# Swapping side chains on a minibinder against a HIT family protein

A methionine stood out in this binding site, next to a pair of isoleucines on a strand of the target, a HIT family protein from Bacillota. The structures and binding outcomes below were all computed, and none had experimental backing.

Target sequence: MHGDIFPDEGLIFYEDDKVRCQFEKYPRATGQTIIVAKEHYEDISEMPLELGTYILKISDAIIKLHKEIIGAEKVYICTICDGKRNHLYFQLLPRLKGEPKGYGNFVREEGIIMDYHETVELYKQKLKEIIQ

Starting minibinder, 94 residues: SELEVISYYKGKLIVIRVYKEDGKARISEESIGEKALPLPIYVRPNPELAEEFLKMVEEMKKTGKKEIPISIDELLELAKEVLKAVEEYEKRKQ

Computed backbone of the complex, before any changes:
Amino acid sequence: MHGDIFPDEGLIFYEDDKVRCQFEKYPRATGQTIIVAKEHYEDISEMPLELGTYILKISDAIIKLHKEIIGAEKVYICTICDGKRNHLYFQLLPRLKGEPKGYGNFVREEGIIMDYHETVELYKQKLKEIIQ
Amino acid sequence: SELEVISYYKGKLIVIRVYKEDGKARISEESIGEKALPLPIYVRPNPELAEEFLKMVEEMKKTGKKEIPISIDELLELAKEVLKAVEEYEKRKQ
């Protein structure tokens, strides 16, 4: 299963013609989320700057929600577009108090997200307020 | 070598850990923050310890002896849900 950039309908909290944003069902960091480009690009070197600006705007909004709602102290951003079915996406990796800093947060074992419906709905609601 | 469950409980973000110490299963709880809003549950799976978690909570309910400051009935439902999720995750890996 290679689902980290494929849609997971119950975990999607924002989608338009340019991006899809969702929680990871099997996160490595608590609250891990992704922003997936709708158009195919191999990596950031092919990404139009206008799309990159838009993704940063959305990232800022999601980071604020991660801090407000799930209590992240920091949120790391990375883009590792080097997979078998390669496609441009960004990962947002929250770090909660007491969790490993930096590199250590990235290499945690895969986990499972449960009982997420209310949080997904709250993110949907809050992001519409911010992005509109 | 441990099961970790991060959950919302009574205004707090808590971490429940089930682990082995000297060959015996142990359970602990710690608060890692105050929260006004419900959150998803995050599980670091361990199939053996997910089974042990349920057994430990069933024993708590049977004896009435709480080992951590969480409602036994709520903890039982959590342990059942965690075991189910861990079992599904393990099947996916096959």

Binder strand 4 paired with the target strand through backbone hydrogen bonds, from I41 to target M114 and from V43 to target I112. Binder helix 2 covered those same target side chains. Below, every swap is in the binder, and target residues are marked as such.

## I41T

I41, on strand 4, lay against target M114 and D115. By prediction, I41T left the binder about as potent as the starting design, which remained the current lead. Threonine kept the backbone pairing and hydrogen-bonded to target D115, while binder L39 lost target I69. The polar gain may have offset the lost packing.

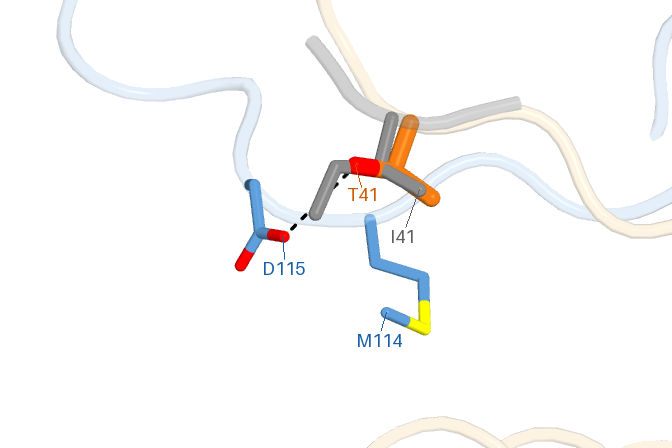
I41T beside target M114 and D115, with the old side chain gray, the new one orange and target residues blue. In every panel, a dashed line is a polar contact in that particular model; a bond that most other predictions lack is treated as absent in the text.

## E4R

E4, on strand 1, formed a salt bridge with target R108. With E4R, predicted binding stayed about where it was. Arginine found no steady partner, and binder R44 lost its hydrogen bond to target R28. The salt bridge apparently contributed little.

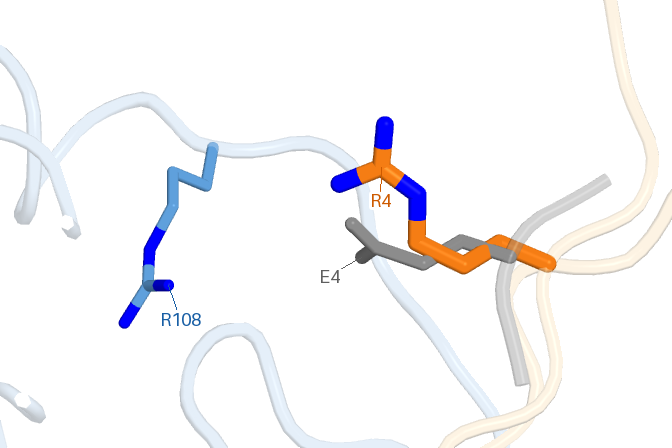
E4R shown with target R108.

## P40L+I41V+A85I

Loop residue P40 rested on target I113, Y116 and T119, I41 on target M114 and D115, and helix 2's A85 on target I112 and M114. According to the model, this candidate likely diminished binding. Those contacts survived and L40 reached target F23, but binder E81 came close to target D115. Charge repulsion or the loss of proline's rigidity could have outweighed the added packing.

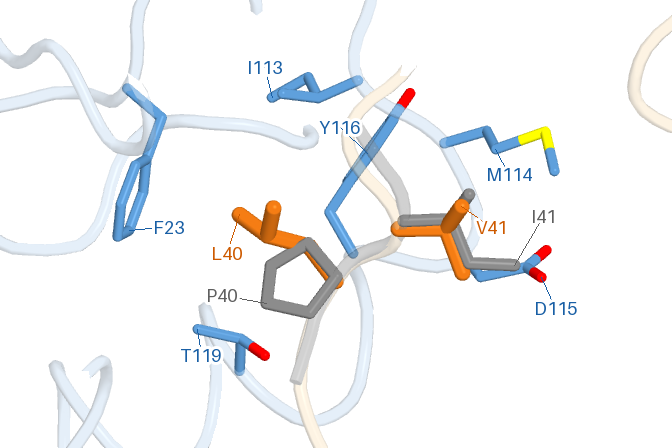
P40L and I41V among target F23, I113, M114, D115, Y116 and T119.

## E4K+L37V+R92H

E4 paired with target R108, and loop residue L37 grazed target I69 and L122. R92, on helix 2, touched target Y26 and formed a salt bridge with target E110. Against the current lead, the candidate was computed to be roughly equivalent. Those salt bridges disappeared and binder Y42 lost some packing, while V37 settled on target L122 and binder E88 paired with target K25. Gains and losses may have cancelled.

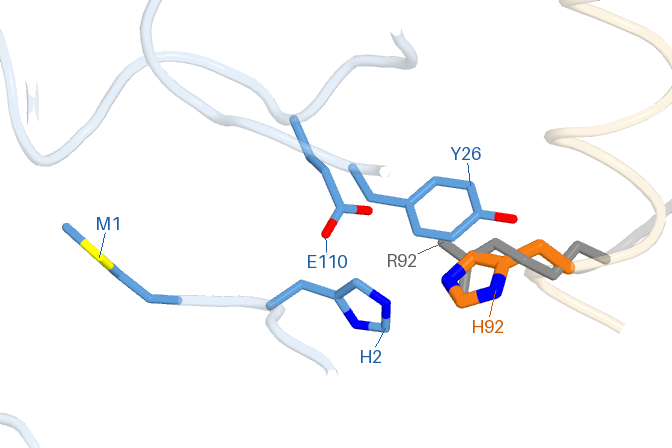
R92H with target M1, H2, Y26 and E110.

## Y42I+A85E

Y42, on strand 4, spread across target P27, T30, G31 and I113, while A85 faced target I112 and M114. In the modelled complex, this was an affinity-reducing change. I42 no longer reached target T30 or G31, and E85 lost target I112. Either removing the ring or putting a charge beside hydrophobic residues could have been responsible.

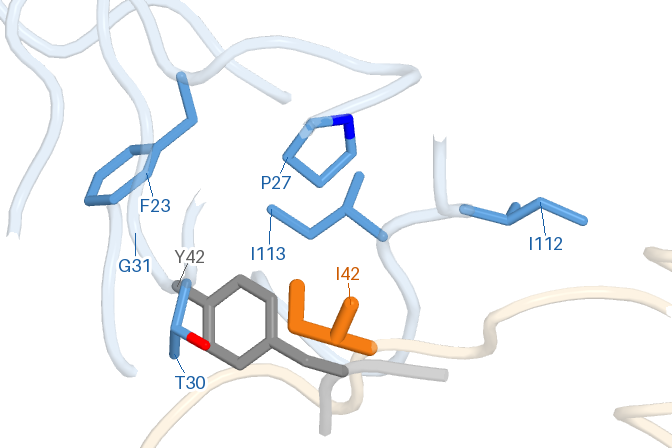
Y42I with target F23, P27, T30, G31, I112 and I113.

## Y89N

Y89, on helix 2, contacted target Y26, E110 and I112, with a hydrogen bond to that glutamate. If tested, Y89N was expected to come out ahead of the current lead, and it was carried forward. Asparagine touched only target I112, so the contacts did not explain the gain. Perhaps a smaller residue let the helix sit more comfortably.

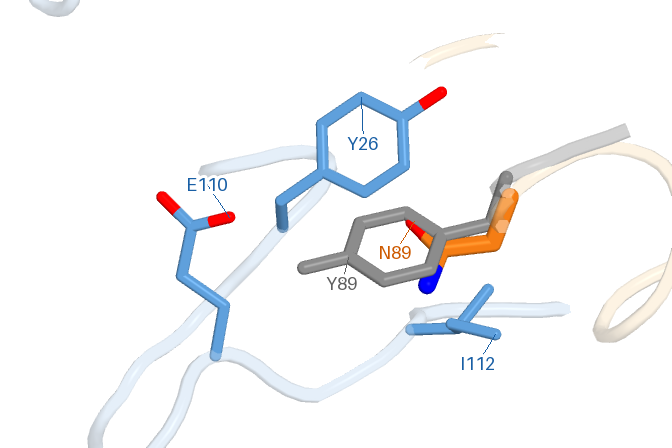
Y89N beside target Y26, E110 and I112.

## I32T+K35Q+R44F

I32, on strand 3, touched target L96, and loop residue K35 skimmed target K67 through G71. R44, on strand 4, lay against target R108 and hydrogen-bonded to the backbones of target R28 and E109. These swaps were predicted to make the binder far less potent. No reliable bound structure emerged. Phenylalanine cannot donate arginine's hydrogen bonds, which made R44F a suspect, though it was never tried alone.

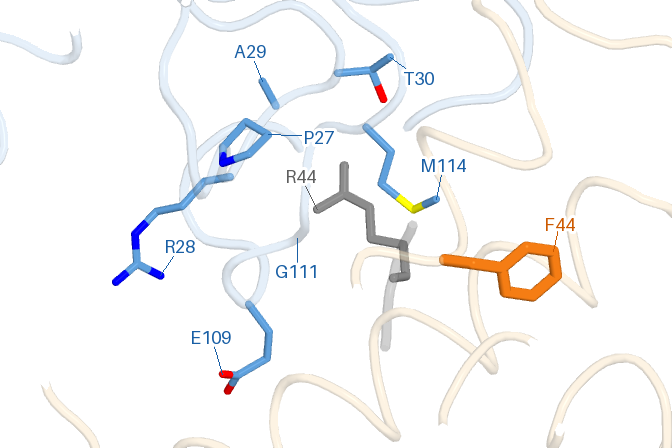
R44F laid onto the earlier design's pose, near target P27, R28, T30 and E109.

## L13K+L39H+I41T

L13, on strand 2, brushed target I70 and L96, loop residue L39 leaned on target I70, and I41 met target M114 and D115. Predicted binding went up, and all three swaps entered the current lead. K13 hydrogen-bonded to the backbone of target I70 and T41 to target D115, while H39 made only light contact. The new polar bonds plausibly helped, although no single swap could be credited here.

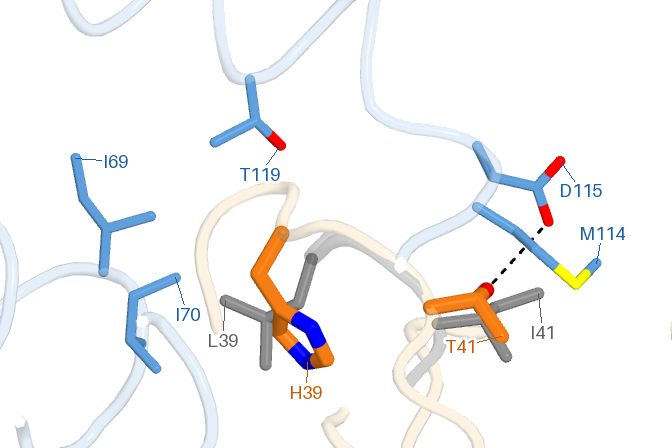
I41T and L39H with target I69, I70, M114, D115 and T119.

## P38F

P38, in the loop before strand 4, sat against target E118, its backbone hydrogen-bonded to target T119. The model suggested that P38F greatly diminished binding. Phenylalanine reached target L122, but the bond to target T119 vanished, and the backbones of binder L37 and F38 paired with target I69. Proline had probably held the loop in a more favorable shape.

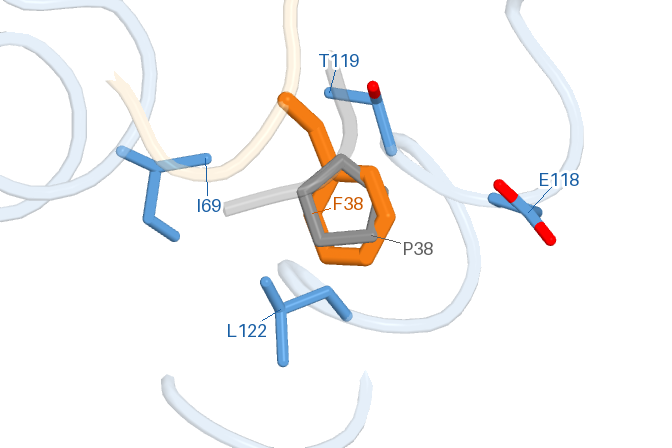
P38F among target I69, E118, T119 and L122.

## E81D+K93A

On helix 2, E81 sat near the like-charged target D115, and K93 formed a salt bridge with target E109. Compared with the current lead, predicted binding was weaker. D81 kept the unfavorable charge, A93 had no lasting partner, and binder R44 slipped off target R108. The pair seemingly gave up an attraction without relieving a repulsion.

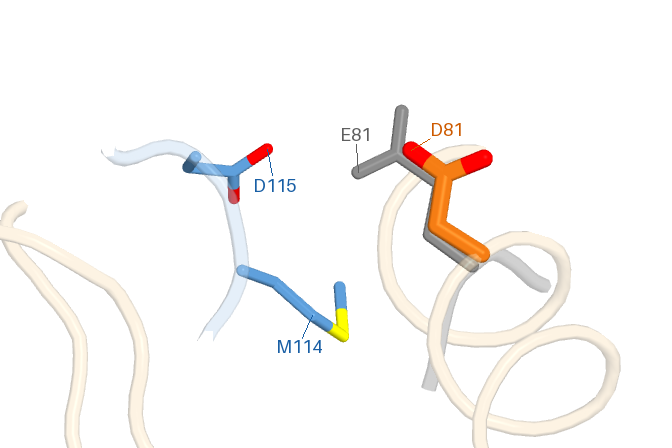
E81D beside target M114 and D115.

## Y42H+V43M+A85F

Y42 covered target P27, T30, G31 and I113 and hydrogen-bonded to the glycine's backbone. V43 paired with target I112, and A85 touched target I112 and M114. The change was computed to be strongly affinity-reducing. The binder could not be placed with confidence. Larger residues at 43 and 85 might have crowded the target strand, and histidine lacks tyrosine's reach.

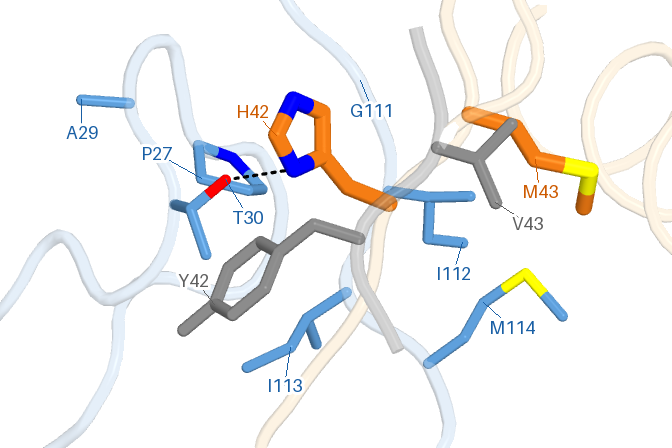
Y42H and V43M with target P27, T30, I112, I113 and M114.

## E29V+E81R

E29, on strand 3, had no steady contact with the target, while E81 still faced target D115. This candidate was expected to finish ahead in a binding test, and it became the current lead. R81 formed a salt bridge with target D115, and the backbone of binder H39 gained a hydrogen bond to target T119. Turning repulsion into attraction was the likeliest reason. V29 found no partner, though an indirect contribution remained possible.

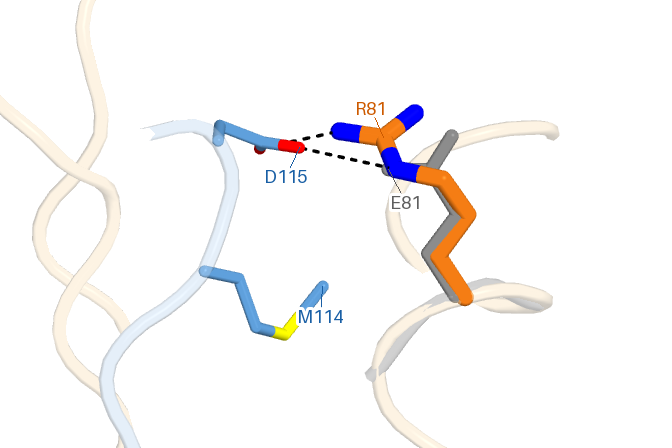
E81R beside target M114 and D115.

## L37D+V43M

L37 now rested on target E68 and I69, and V43 paired with the backbone of target I112. In the prediction, these swaps rendered the binder far less potent than the current lead. D37 placed a negative charge near target E68. M43 kept its backbone bond and pressed on target I112, which binder A85 stopped touching. Repulsion, displacement of the helix or both could have explained the drop.

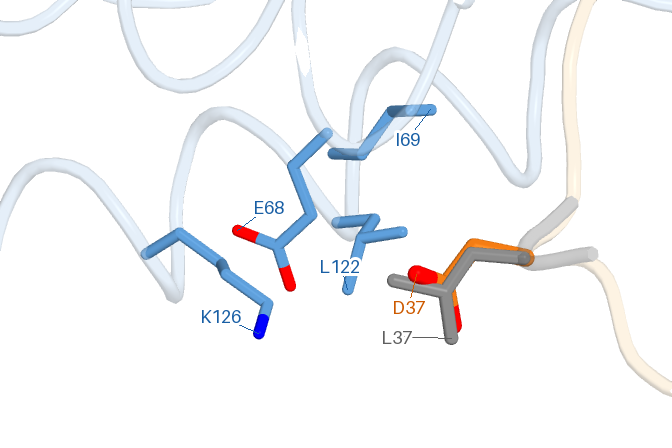
L37D among target E68, I69, L122 and K126.

## Y42M+V86A

Y42 occupied its patch on target P27, T30, G31 and I113, whereas V86, on helix 2, hardly reached target I112. Computed binding went down sharply. M42 retained only target T30 and lost the hydrogen bond to target G31. A86 stayed marginal, and binder A85 lost target M114. The missing tyrosine seemed the main cost, but V86A might also have loosened the helix.

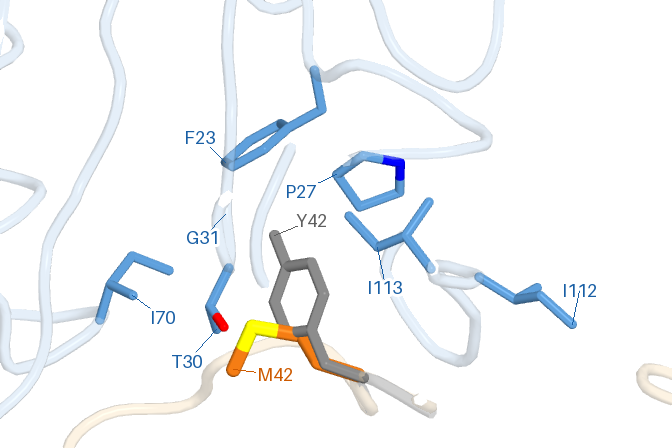
Y42M with target residues including P27, T30, G31 and I113.

## K13I+N89V

K13 hydrogen-bonded to the backbone of target I70, and N89 touched target I112. Going by the model, this candidate likely diminished binding by a wide margin. V89 kept its neighbor, but I13 made only glancing contact, and hydrogen bonds from binder H39 to target T119 and binder Y42 to target G31 disappeared too. New packing by binder I6 and I32 apparently could not replace those polar anchors.

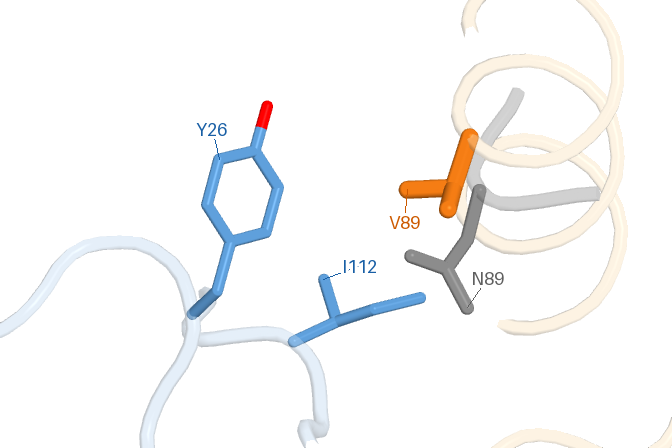
N89V beside target Y26 and I112.

## T41I

T41 paired with target M114 and hydrogen-bonded to target D115. Against the current lead, the return to isoleucine was predicted to bind more weakly. Strand pairing survived, but the bond to target D115 went, as did those from the backbones of binder P38 and H39 to target T119. Since I41T had been about neutral in the starting design, threonine's value probably depended on the swaps acquired since.

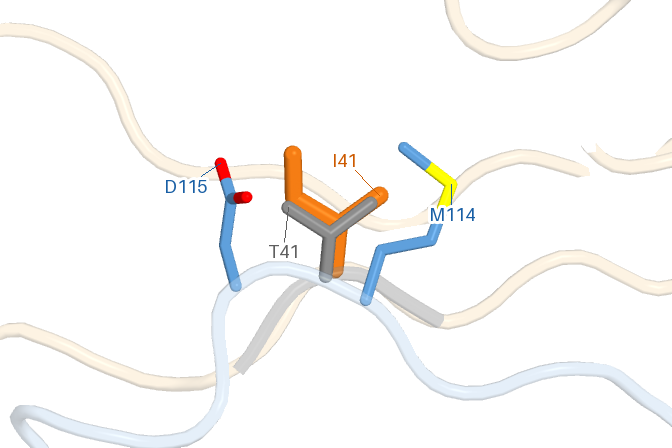
T41I beside target M114 and D115.

## P45E+R81Y

P45, in the loop after strand 4, lay on target I112, and R81 paired with target D115. For the modelled complex, this was a large affinity-reducing change. E45 only skimmed target E110 and I112, Y81 traded the salt bridge for contact with target M114, and binder A85 lost target I112. Uncovering the isoleucine and losing the charge pair may both have mattered.

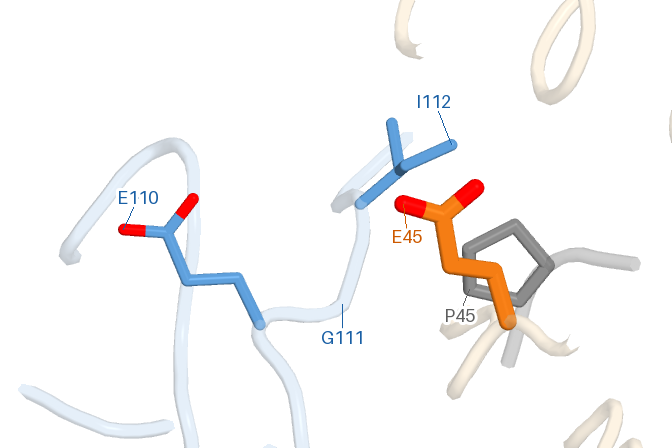
P45E with target E110, G111 and I112.

## P38A+V43R+A85G

P38 engaged target E118 and T119, V43 paired with target I112, and A85 covered target I112 and M114. If tested, the candidate was expected to fall far behind the current lead. Its bound position was too uncertain to read contacts from. A looser loop, a bulky charge by the hydrophobic strand and a helix weakened by glycine were all plausible causes.

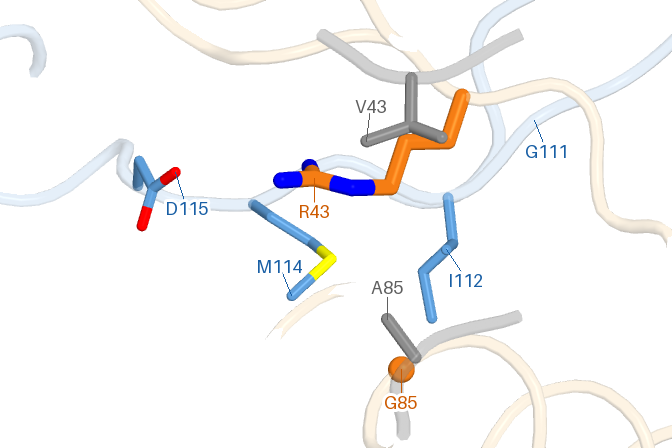
V43R and A85G with target G111, I112, M114 and D115.

## P40K

P40 nestled against target I113, Y116 and T119. P40K was predicted to leave the binder far less potent. Lysine left that patch for a backbone bond with target D115 and a salt bridge with target E118, while binder K13, L37 and H39 lost contacts along target E68 through I70. The loop seemed to have shifted at a cost the new bonds could not repay.

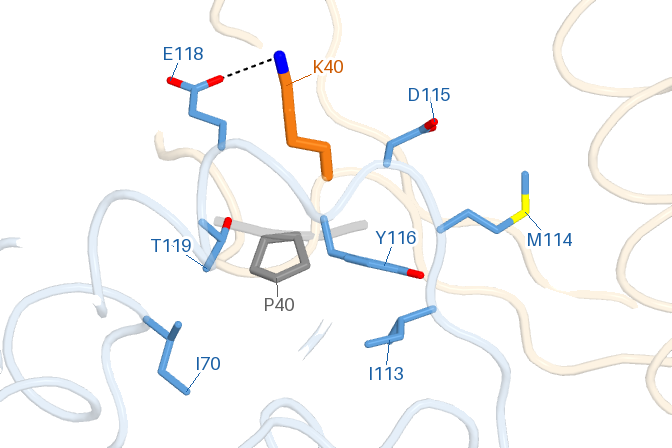
P40K among target I70, I113, M114, D115, Y116, E118 and T119.

## The final design and what this target wanted

The best design carried L13K+E29V+L39H+I41T+E81R+Y89N. It was predicted to bind far better than the start, with a confidently modelled interface.

Final sequence: SELEVISYYKGKKIVIRVYKEDGKARISVESIGEKALPHPTYVRPNPELAEEFLKMVEEMKKTGKKEIPISIDELLELAKRVLKAVEENEKRKQ

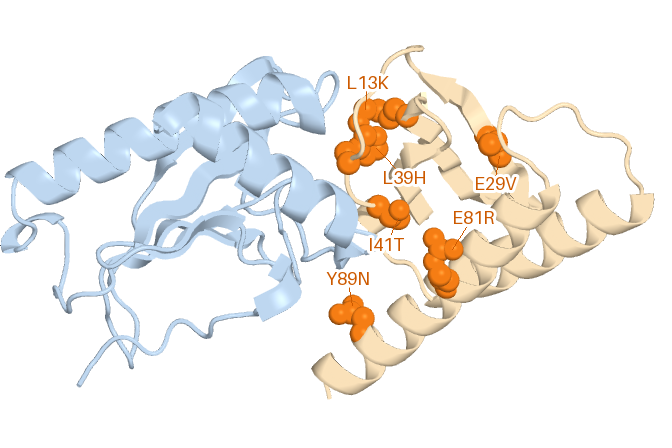
The whole final complex, with the target pale blue, the binder pale orange and side chains that differ from the start as orange spheres.

The predictions favored backbone pairing from binder positions 41 and 43 to target M114 and I112, with compact side chains nearby: V43, P45, A85 and N89. Beside that core, they favored a tyrosine at 42 reaching target G31, and an arginine at 44 hydrogen-bonding to target R28 and T30. In the preceding loop, the preferred designs kept a hydrophobic residue at 37 and prolines at 38 and 40.

Around the edge, the predictions favored polar partners matched to the target: K13 for the backbone of target I70, and T41 and R81 for target D115. The salt bridge from binder E4 appeared dispensable.

They disfavored candidates with acids at 37, 45, 81 or 85, more bulk at 43 or 85, or replacements for Y42 or those prolines, although much of that evidence came from combined swaps. Extra contacts were a poor guide to predicted binding when they came with a rearranged loop.